# An antibody on a helical face of a HigA-family protein

The surface to picture is a patch of helices joined by a short loop. One side is rich in acidic residues, the middle offers some greasy side chains, and an arginine stands in the loop. That was the face our antibody covered. The target was the addiction module antidote protein, HigA family, from *Rubritalea profundi*, possibly a single domain of it. Proteins of this family typically act as the antitoxin half of a toxin–antitoxin pair.

Everything described here, structures and outcomes alike, was computed by a structure prediction model, not measured, and may not reflect real binding.

The target sequence: MSNTQQNKMKTIPRINPAVQLLKDELKHRIISQTKLAAECSVSKGMISDIVHDRKRISVEMALKLEAFLGIRANIWLEAQLNYEIHQARQCLKSA

The starting antibody, heavy and light variable domains: VH: QVQLVQSGAEVKKPGASVKVSCKASGYTFTSYFISWVRQAPGQGLEWMGVIGPLFPIKYAQKLQGRVTMTTDTSTSTAYMELRSLRSDDTAVYYCARGPDMIMDVWGQGTTVTVSS VL: DIQMTQSPSSLSASVGDRVTITCRASEDVSKFLSWYQQKPGKAPKLLIYAASKLQTGVPSRFSGSGSGTDFTLTISSLQPEDFATYYCQQTYSGSTFGQGTKLEIK

Structure prediction before any mutation:
Amino acid sequence: MSNTQQNKMKTIPRINPAVQLLKDELKHRIISQTKLAAECSVSKGMISDIVHDRKRISVEMALKLEAFLGIRANIWLEAQLNYEIHQARQCLKSA
Amino acid sequence: QVQLVQSGAEVKKPGASVKVSCKASGYTFTSYFISWVRQAPGQGLEWMGVIGPLFPIKYAQKLQGRVTMTTDTSTSTAYMELRSLRSDDTAVYYCARGPDMIMDVWGQGTTVTVSS
Amino acid sequence: DIQMTQSPSSLSASVGDRVTITCRASEDVSKFLSWYQQKPGKAPKLLIYAASKLQTGVPSRFSGSGSGTDFTLTISSLQPEDFATYYCQQTYSGSTFGQGTKLEIK
Repeated sequence: MSNTQQNKMKTIPRINPAVQLLKDELKHRIISQTKLAAECSVSKGMISDIVHDRKRISVEMALKLEAFLGIRANIWLEAQLNYEIHQARQCLKSA
Repeated sequence: QVQLVQSGAEVKKPGASVKVSCKASGYTFTSYFISWVRQAPGQGLEWMGVIGPLFPIKYAQKLQGRVTMTTDTSTSTAYMELRSLRSDDTAVYYCARGPDMIMDVWGQGTTVTVSS
Repeated sequence: DIQMTQSPSSLSASVGDRVTITCRASEDVSKFLSWYQQKPGKAPKLLIYAASKLQTGVPSRFSGSGSGTDFTLTISSLQPEDFATYYCQQTYSGSTFGQGTKLEIK
């Protein structure tokens, strides 16, 4: 019996998984971007930039998300980092 | 509607292996972790491990070496395989998703019976 | 591994009672503590996460408090449908469940 590899690297999301998680959790919890910005003491523009994948989630922001959403800061940061590394490796393969 | 649907009940002999599937729907599969939890008859919940996209798998220390967790993102399905089965592995096995090891949606459970 | 100890192991209470269940961690788990309800023959259901945050769709009579090593789940006015076993879970380092608290309604 062969051991089937289940790593699905070739189906990597087009969007940073941390961003997608944030969007999904805001939707599931019925939290507006305006409310998130207020709870995190950041501008609404900052939240919009994060949600549209224009800005990375900083360590400070990850700790604010942990405090408000109850999802550890490490989850946000590691998802983002792992995605960024994976994307960079894909670009190197096509070069 | 977020849903996790597990494969059917299994009866196994000691020394065999079992592989339980958990098909997810209604959410972005690659944004969430899948945890596996088991519950022996009349007993409490026992965390077995967690798998997430692009994250190292983490197993409960007690099960390290006997358990393998995998996913297939093209079918939104998670798998848990437990090897070298013993009678005390008889339990209901659950998959659950969450944004971490928090488990906000659970599968229906898969009964695995290990008997001679 | 971090050990989680619940108290009491079981209790009986009447409809309308205020019920308190405690959970103690063997080490500091910050606020990374969740509470689950399980009815016979059913999968567990998340009630509380991050020590005190109420999961969507869970009645407001359920509340959680605590940080560090000592945590409490409170049901402010017990209802007949609250008959169940309750589990705490730490998610600070790996994960560990408490042994459970069986709540019987008189």

Residues were numbered sequentially along each chain. In the starting design, the heavy chain worked along the target's helices. Heavy Thr28 and Tyr32 reached the acidic side at target Asp24 and Glu25, while heavy Phe33 and Phe55 packed against target Ile75. Heavy Asp100 formed a salt bridge with target Arg72. The light chain covered the loop and its neighbors, from target Glu66 to Arg72.

Substitutions were tried one at a time, each on the best design so far, which I will call the incumbent.

## 1. Heavy Pro53Ser

So, the heavy Pro53Ser variant versus the incumbent: it was predicted to bind tighter. It became the new incumbent.

Position 53 sits in CDR-H2, and neither the old proline nor the new serine held a steady contact with the target. Serine is smaller and more polar, but the contacts did not explain the gain.

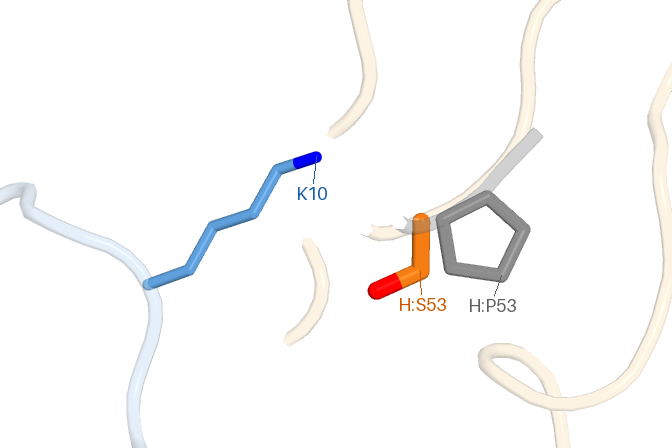
Heavy Pro53Ser near target Lys10, with the old side chain in gray, the new one in orange and the target in blue. Only one of the repeated predictions is pictured each time, with dashes for its possible hydrogen bonds; only those that persist from model to model count as bonds in the text.

## 2. Heavy Arg97Tyr

The model suggested that heavy Arg97Tyr left affinity for the target far lower than before. The incumbent stayed.

Arg97, in CDR-H3, had only brushed target Glu25 and His28, and Tyr97 made no steady contact at all. Around it, heavy Thr28 lost its contacts with target Gln20 and Asp24, and heavy Tyr32 no longer packed on Asp24. Heavy Leu54 and Phe55 picked up packing on target Pro17 and Ile75. A likely reason for the drop is the loss of a positive charge beside an acidic patch.

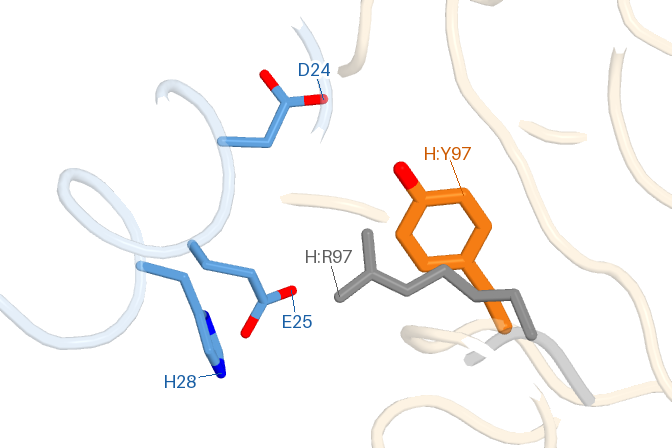
Heavy Arg97Tyr, with target residues Asp24, Glu25 and His28.

## 3. Heavy Tyr32Leu

Our calculations indicated that heavy Tyr32Leu disfavored complex formation with the target. It was not carried forward.

Tyr32, in CDR-H1, had packed on target Leu21, Asp24 and Glu25 and hydrogen-bonded to Glu25. Leu32 kept only loose contact with Leu21 and Glu25. Farther away, light Tyr49 and Lys53 also lost contacts around the target loop, while heavy Phe55 gained packing on Ile75. Leucine has no polar group to offer the glutamate, which probably accounts for part of the loss.

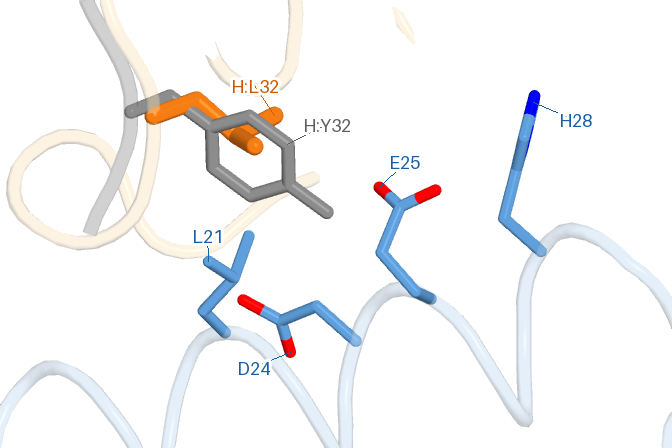
Heavy Tyr32Leu, with target residues Leu21, Asp24, Glu25 and His28.

## 4. Heavy Thr28Ser

A CDR-H1 substitution, heavy Thr28Ser in the binder — predicted to leave binding to the target about as it was. The incumbent stayed.

Thr28 had packed on target Gln20 and hydrogen-bonded to Gln20 and Asp24. Ser28 did all of that too, and its backbone added a hydrogen bond to Asp24. Both side chains are small and carry a hydroxyl, so the similar result is unsurprising.

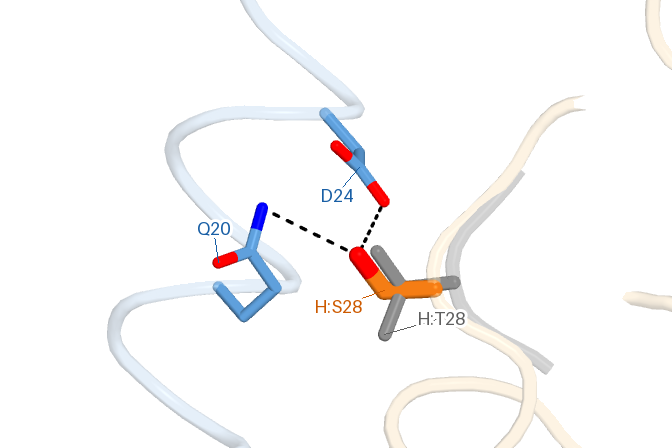
Heavy Thr28Ser, with target residues Gln20 and Asp24.

## 5. Heavy Pro99Leu

What was modeled in this case was heavy Pro99Leu, and it appeared to impair binding to the target severely. The incumbent stayed.

Pro99 lies in CDR-H3, where it packed on target Leu21 and Ile71. Leu99 kept both contacts and added Glu25. Light Thr91 even gained a backbone hydrogen bond to target Arg72. On contacts alone this looked like an even trade or better, so they did not explain the fall. Leucine's longer side chain may simply have suited the site less well.

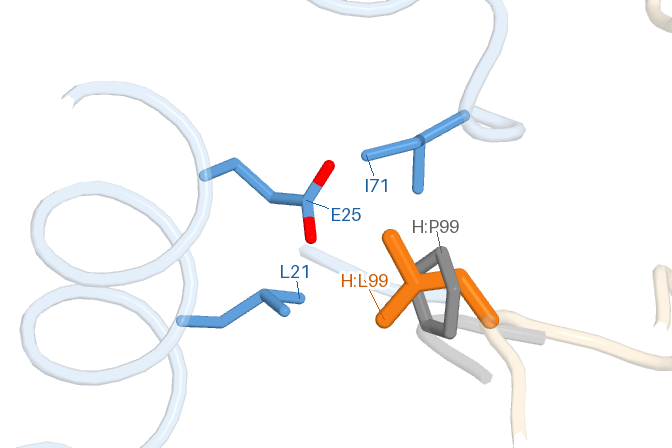
Heavy Pro99Leu, with target residues Leu21, Glu25 and Ile71.

## 6. Heavy Asp100Asn

So, the heavy Asp100Asn variant versus the incumbent: it was predicted to bind far more weakly. It was set aside.

Next door in CDR-H3, Asp100 had formed a salt bridge with target Arg72 and packed on Ile75. Asn100 kept the packing but lost the salt bridge. The two side chains are almost the same size, so the missing negative charge is the likeliest reason.

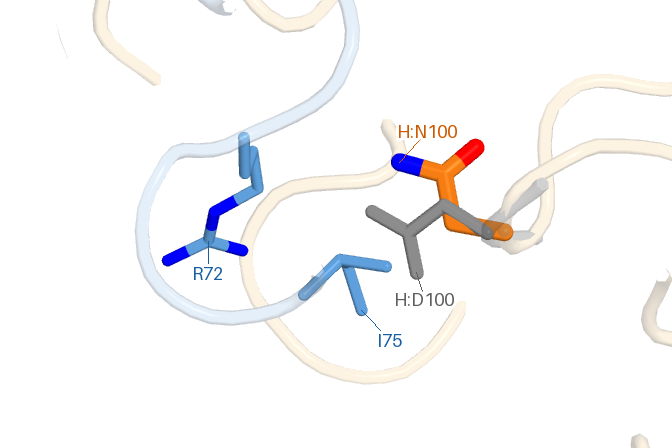
Heavy Asp100Asn, with target residues Arg72 and Ile75.

## 7. Light Tyr49Gln

The model suggested that light Tyr49Gln left affinity for the target higher than before. It became the new incumbent.

This framework residue borders CDR-L2. Tyr49 had packed on target Arg29 and Gly70 and hydrogen-bonded to Arg29. Gln49 gave those up, and its side chain hydrogen-bonded to the backbone of target Leu69 instead. A smaller, polar side chain may suit the exposed backbone of this stretch better than a bulky ring.

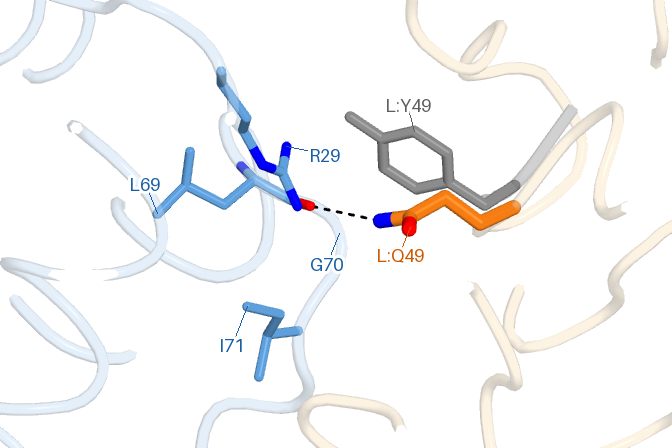
Light Tyr49Gln, with target residues Arg29, Leu69, Gly70 and Ile71.

## 8. Light Thr91Ser

Our calculations indicated that light Thr91Ser was close to neutral toward complex formation with the target. The incumbent stayed.

In CDR-L3, the backbone of Thr91 had hydrogen-bonded to target Arg72. With Ser91, only a loose contact with that arginine remained. Since the prediction hardly moved, that bond probably counted for little. The side chains themselves are alike, both small and both with a hydroxyl.

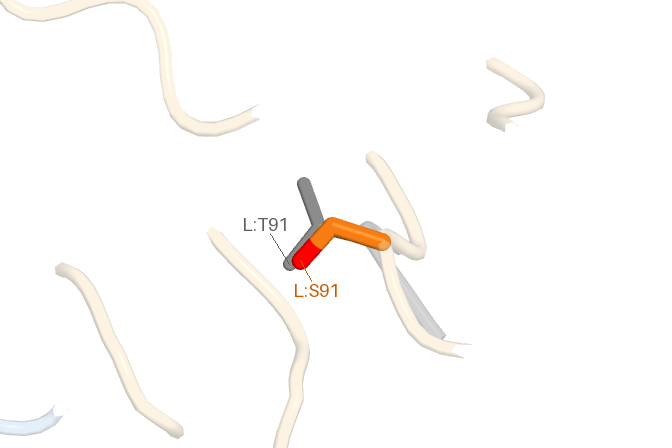
Light Thr91Ser, with no target residue close enough to be drawn.

## 9. Heavy Ile102Met

A CDR-H3 substitution, heavy Ile102Met in the binder — predicted to strengthen binding to the target. It became the new incumbent.

Both Ile102 and Met102 made only slight contact with target Gly70. The changes lay elsewhere on the heavy chain. Arg97 formed a salt bridge with target Glu25, the Ser31 side chain hydrogen-bonded to the backbone of Pro17, and the Thr28 backbone bonded to Asp24. Pro99 lost its packing on Leu21. The benefit may therefore have come through these neighbors rather than from methionine's own contact.

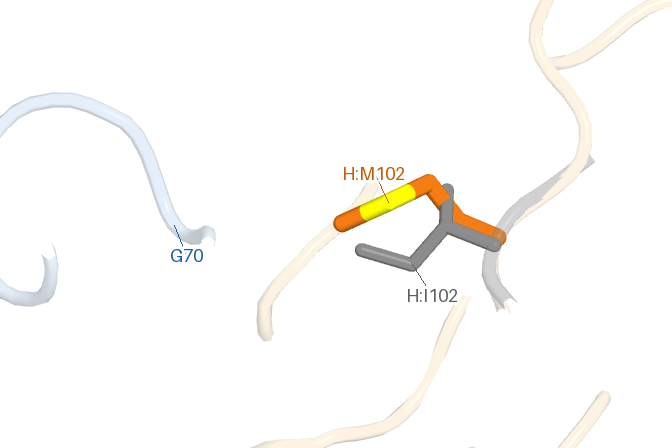
Heavy Ile102Met, with target residue Gly70.

## 10. Heavy Pro99Glu

What was modeled in this case was heavy Pro99Glu, and it appeared to impair binding to the target severely. The incumbent stayed.

Pro99 now packed on target Glu25 and Ile71. With Glu99, the model could not settle on a reliable placement of the antibody, so there were no new contacts to interpret. A negative charge near Glu25 would be unwelcome, but uncharged leucine had fared badly here too. Charge cannot be the whole story; both replacements are also longer than proline.

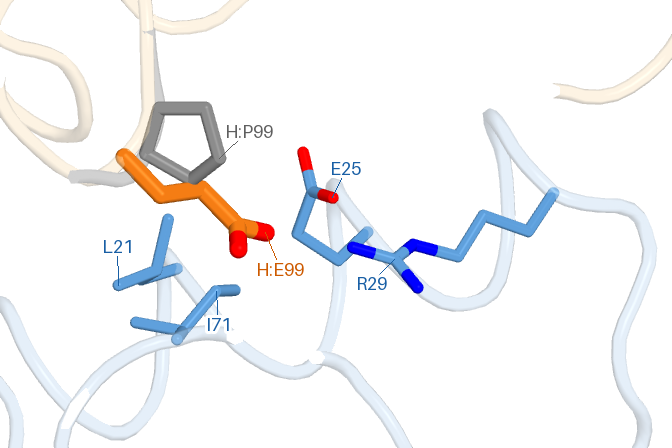
Heavy Pro99Glu laid onto the earlier design's pose, with target residues Leu21, Glu25, Arg29 and Ile71.

## 11. Light Phe32Tyr

So, the light Phe32Tyr variant versus the incumbent: it was predicted to bind tighter. It became the new incumbent.

In CDR-L1, Phe32 had packed on target Glu66 and Arg72. Tyr32 still packed on Arg72 and now hydrogen-bonded to Glu66. The substitution keeps the aromatic ring and adds a hydroxyl, a plausible source of the gain beside a charged glutamate.

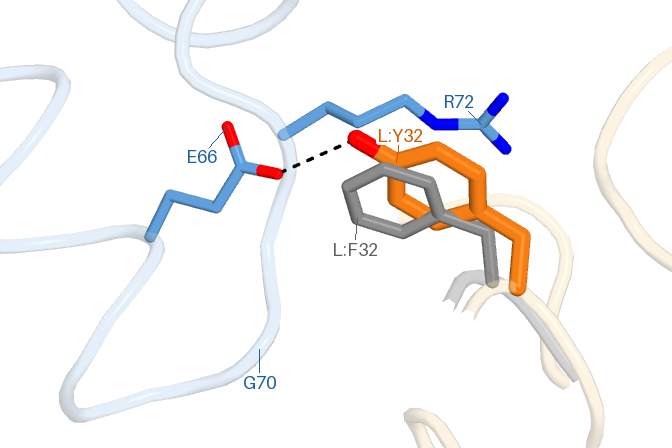
Light Phe32Tyr, with target residues Glu66, Gly70 and Arg72.

## 12. Heavy Ser31Ala

The model suggested that heavy Ser31Ala left affinity for the target roughly where it was. The incumbent stayed.

Ser31, in CDR-H1, had used its side chain to hydrogen-bond to the backbone of target Pro17, while packing on Leu21. Ala31 cannot make that bond, but it kept Leu21 and added packing on Gln20. The small nonpolar contact may have offset the lost polar one.

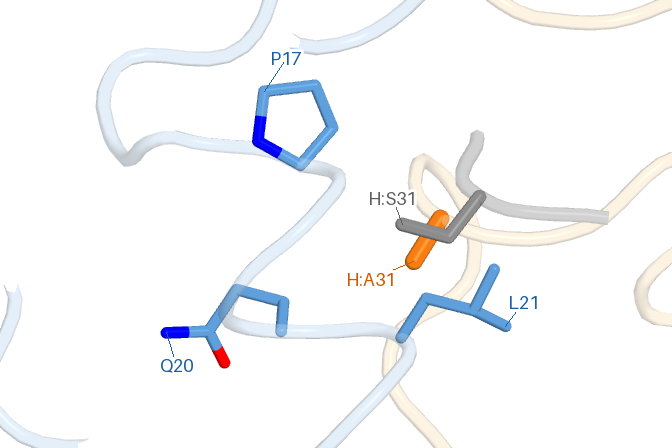
Heavy Ser31Ala, with target residues Pro17, Gln20 and Leu21.

## 13. Light Tyr32Pro

Our calculations indicated that light Tyr32Pro disfavored complex formation with the target. It was not carried forward.

The tyrosine's hydrogen bond to target Glu66 disappeared, and its packing on Arg72 shrank to a loose touch. On the heavy chain, Ser31 gained packing on Gln20 while Phe55 lost Ile75. Proline has neither an aromatic ring nor a hydroxyl, so it could not replace what tyrosine had supplied.

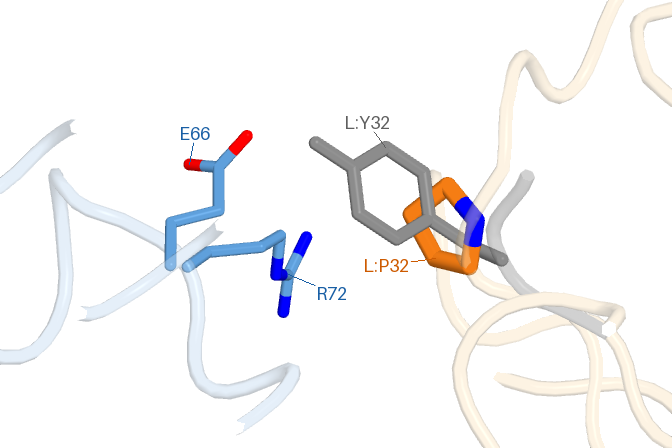
Light Tyr32Pro, with target residues Glu66 and Arg72.

## 14. Heavy Tyr27Phe

A CDR-H1 substitution, heavy Tyr27Phe in the binder — predicted to leave binding to the target much as it was. The incumbent stayed.

Tyr27 had only grazed target Asp24, and Phe27 did the same. The substitution removes a hydroxyl but keeps the ring. With no hydrogen bond to the target there to lose, little change was to be expected.

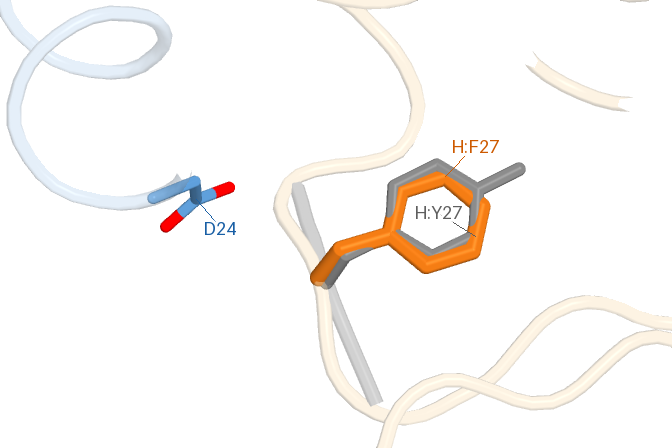
Heavy Tyr27Phe, with target residue Asp24.

## 15. Heavy Tyr32Asp

What was modeled in this case was heavy Tyr32Asp, and it appeared to impair binding to the target severely. The incumbent stayed.

The tyrosine's packing on target Leu21, Asp24 and Glu25 vanished, as did its hydrogen bond to Glu25. In their place, Asp32 set a negative charge close to that glutamate. Heavy Ser31 shifted its hydrogen bond from the Pro17 backbone to Asp24 and packed on Gln20, while the Thr28 backbone lost its bond to Asp24. Repulsion between like charges, on top of the lost ring, is a reasonable explanation.

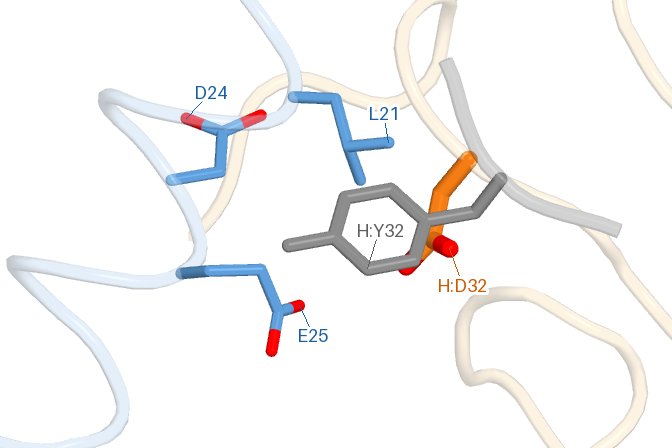
Heavy Tyr32Asp, with target residues Leu21, Asp24 and Glu25.

## 16. Heavy Leu54Ser

So, the heavy Leu54Ser variant versus the incumbent: they were predicted to bind about equally well. The incumbent stayed.

Leu54, in CDR-H2, had packed on target Pro17 and Asn82, and its backbone had hydrogen-bonded to Asn82. Ser54 lost the packing but kept the backbone bond. The greasy side chain apparently contributed little at this spot.

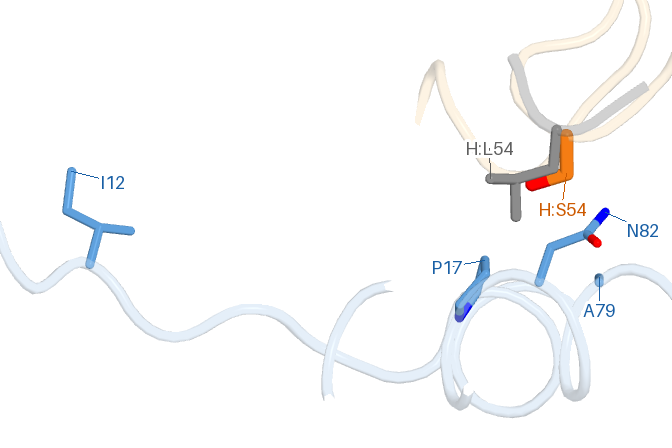
Heavy Leu54Ser, with target residues Ile12, Pro17, Ala79 and Asn82.

## 17. Heavy Pro99Lys

The model suggested that heavy Pro99Lys left affinity for the target far lower than before. The incumbent stayed.

Once more, no dependable placement emerged, so the new contacts could not be read. Lysine's positive charge might have been expected to suit target Glu25, yet it did not rescue the design. Like leucine and glutamate, lysine is longer than proline, and that extra length may be the common problem.

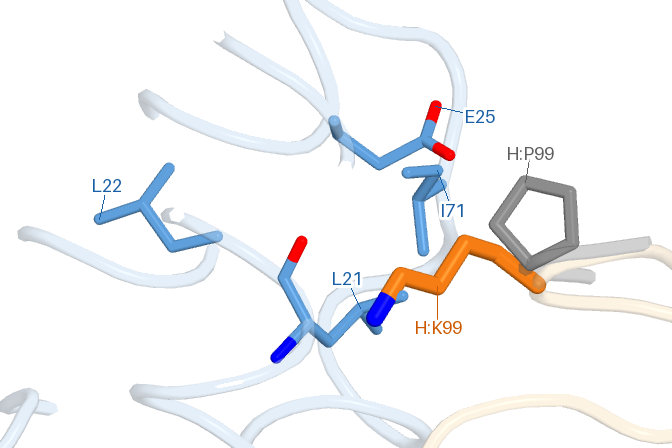
Heavy Pro99Lys laid onto the earlier design's pose, with target residues Leu21, Leu22, Glu25 and Ile71.

## 18. Heavy Pro99Leu, on the later incumbent

Our calculations indicated that heavy Pro99Leu strongly disfavored complex formation with the target. The incumbent stayed.

This was the earlier substitution in a changed background. Leu99 again packed on target Leu21, Glu25 and Ile71, and light Gln49 gained a side-chain hydrogen bond to the Gly70 backbone. But heavy Arg97 lost its salt bridge with Glu25, Ser31 its bond to the Pro17 backbone, and Thr28 its backbone bond to Asp24. Leucine's added bulk may have disturbed these neighbors, though the contacts don't prove it.

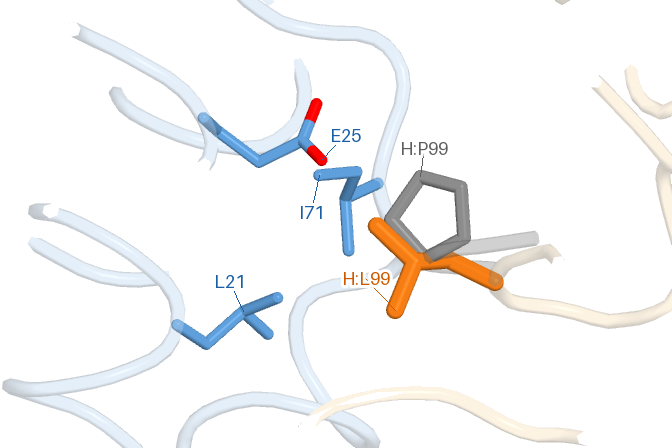
Heavy Pro99Leu in the later background, with target residues Leu21, Glu25 and Ile71.

## The design that came out on top

The overall best was the design carrying heavy Pro53Ser, light Tyr49Gln, heavy Ile102Met and light Phe32Tyr. It was predicted to bind far better than the start.

Its sequence, heavy and light: VH: QVQLVQSGAEVKKPGASVKVSCKASGYTFTSYFISWVRQAPGQGLEWMGVIGSLFPIKYAQKLQGRVTMTTDTSTSTAYMELRSLRSDDTAVYYCARGPDMMMDVWGQGTTVTVSS VL: DIQMTQSPSSLSASVGDRVTITCRASEDVSKYLSWYQQKPGKAPKLLIQAASKLQTGVPSRFSGSGSGTDFTLTISSLQPEDFATYYCQQTYSGSTFGQGTKLEIK

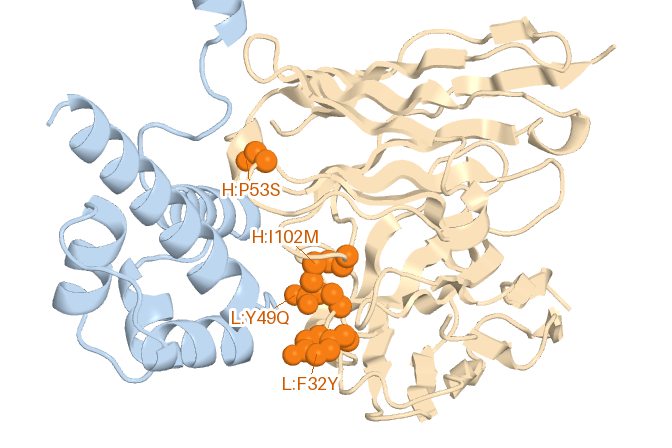
The whole final complex, target in pale blue and binder in pale orange, with the side chains that differ from the start as orange spheres.

## What this target wants from a binder

The predictions favored a binder that matched charge around the edges of the patch. Opposite target Arg72, heavy position 100 needed a negative charge: asparagine, nearly the same size, fared far worse. Near target Glu25, heavy position 97 favored arginine over tyrosine. Heavy position 32 favored tyrosine, which combined packing with a hydrogen bond; leucine was worse and aspartate far worse. Extra negative charge is best avoided there.

Heavy position 99 was the strictest. It favored proline over leucine, glutamate and lysine, whatever their charge, and leucine failed in two backgrounds. The cause remains uncertain, but longer side chains look risky.

On the light chain, position 32 favored an aromatic ring with a hydroxyl, between target Glu66 and Arg72. Tyrosine was predicted to beat both phenylalanine and proline. Position 49 favored glutamine, which reached the loop backbone, over tyrosine.

Other positions were forgiving. Heavy 28 accepted serine for threonine, heavy 31 alanine for serine, heavy 27 phenylalanine for tyrosine, heavy 54 serine for leucine, and light 91 serine for threonine. These may be places to adjust other properties at little predicted cost.

Two gains deserve caution. Heavy serine at 53 and methionine at 102 were favored, but neither made a firm contact of its own. Heavy Phe33 and Phe55, on target Ile75, and light Lys53, on the loop, were never varied, so their importance is only suggested by their contacts.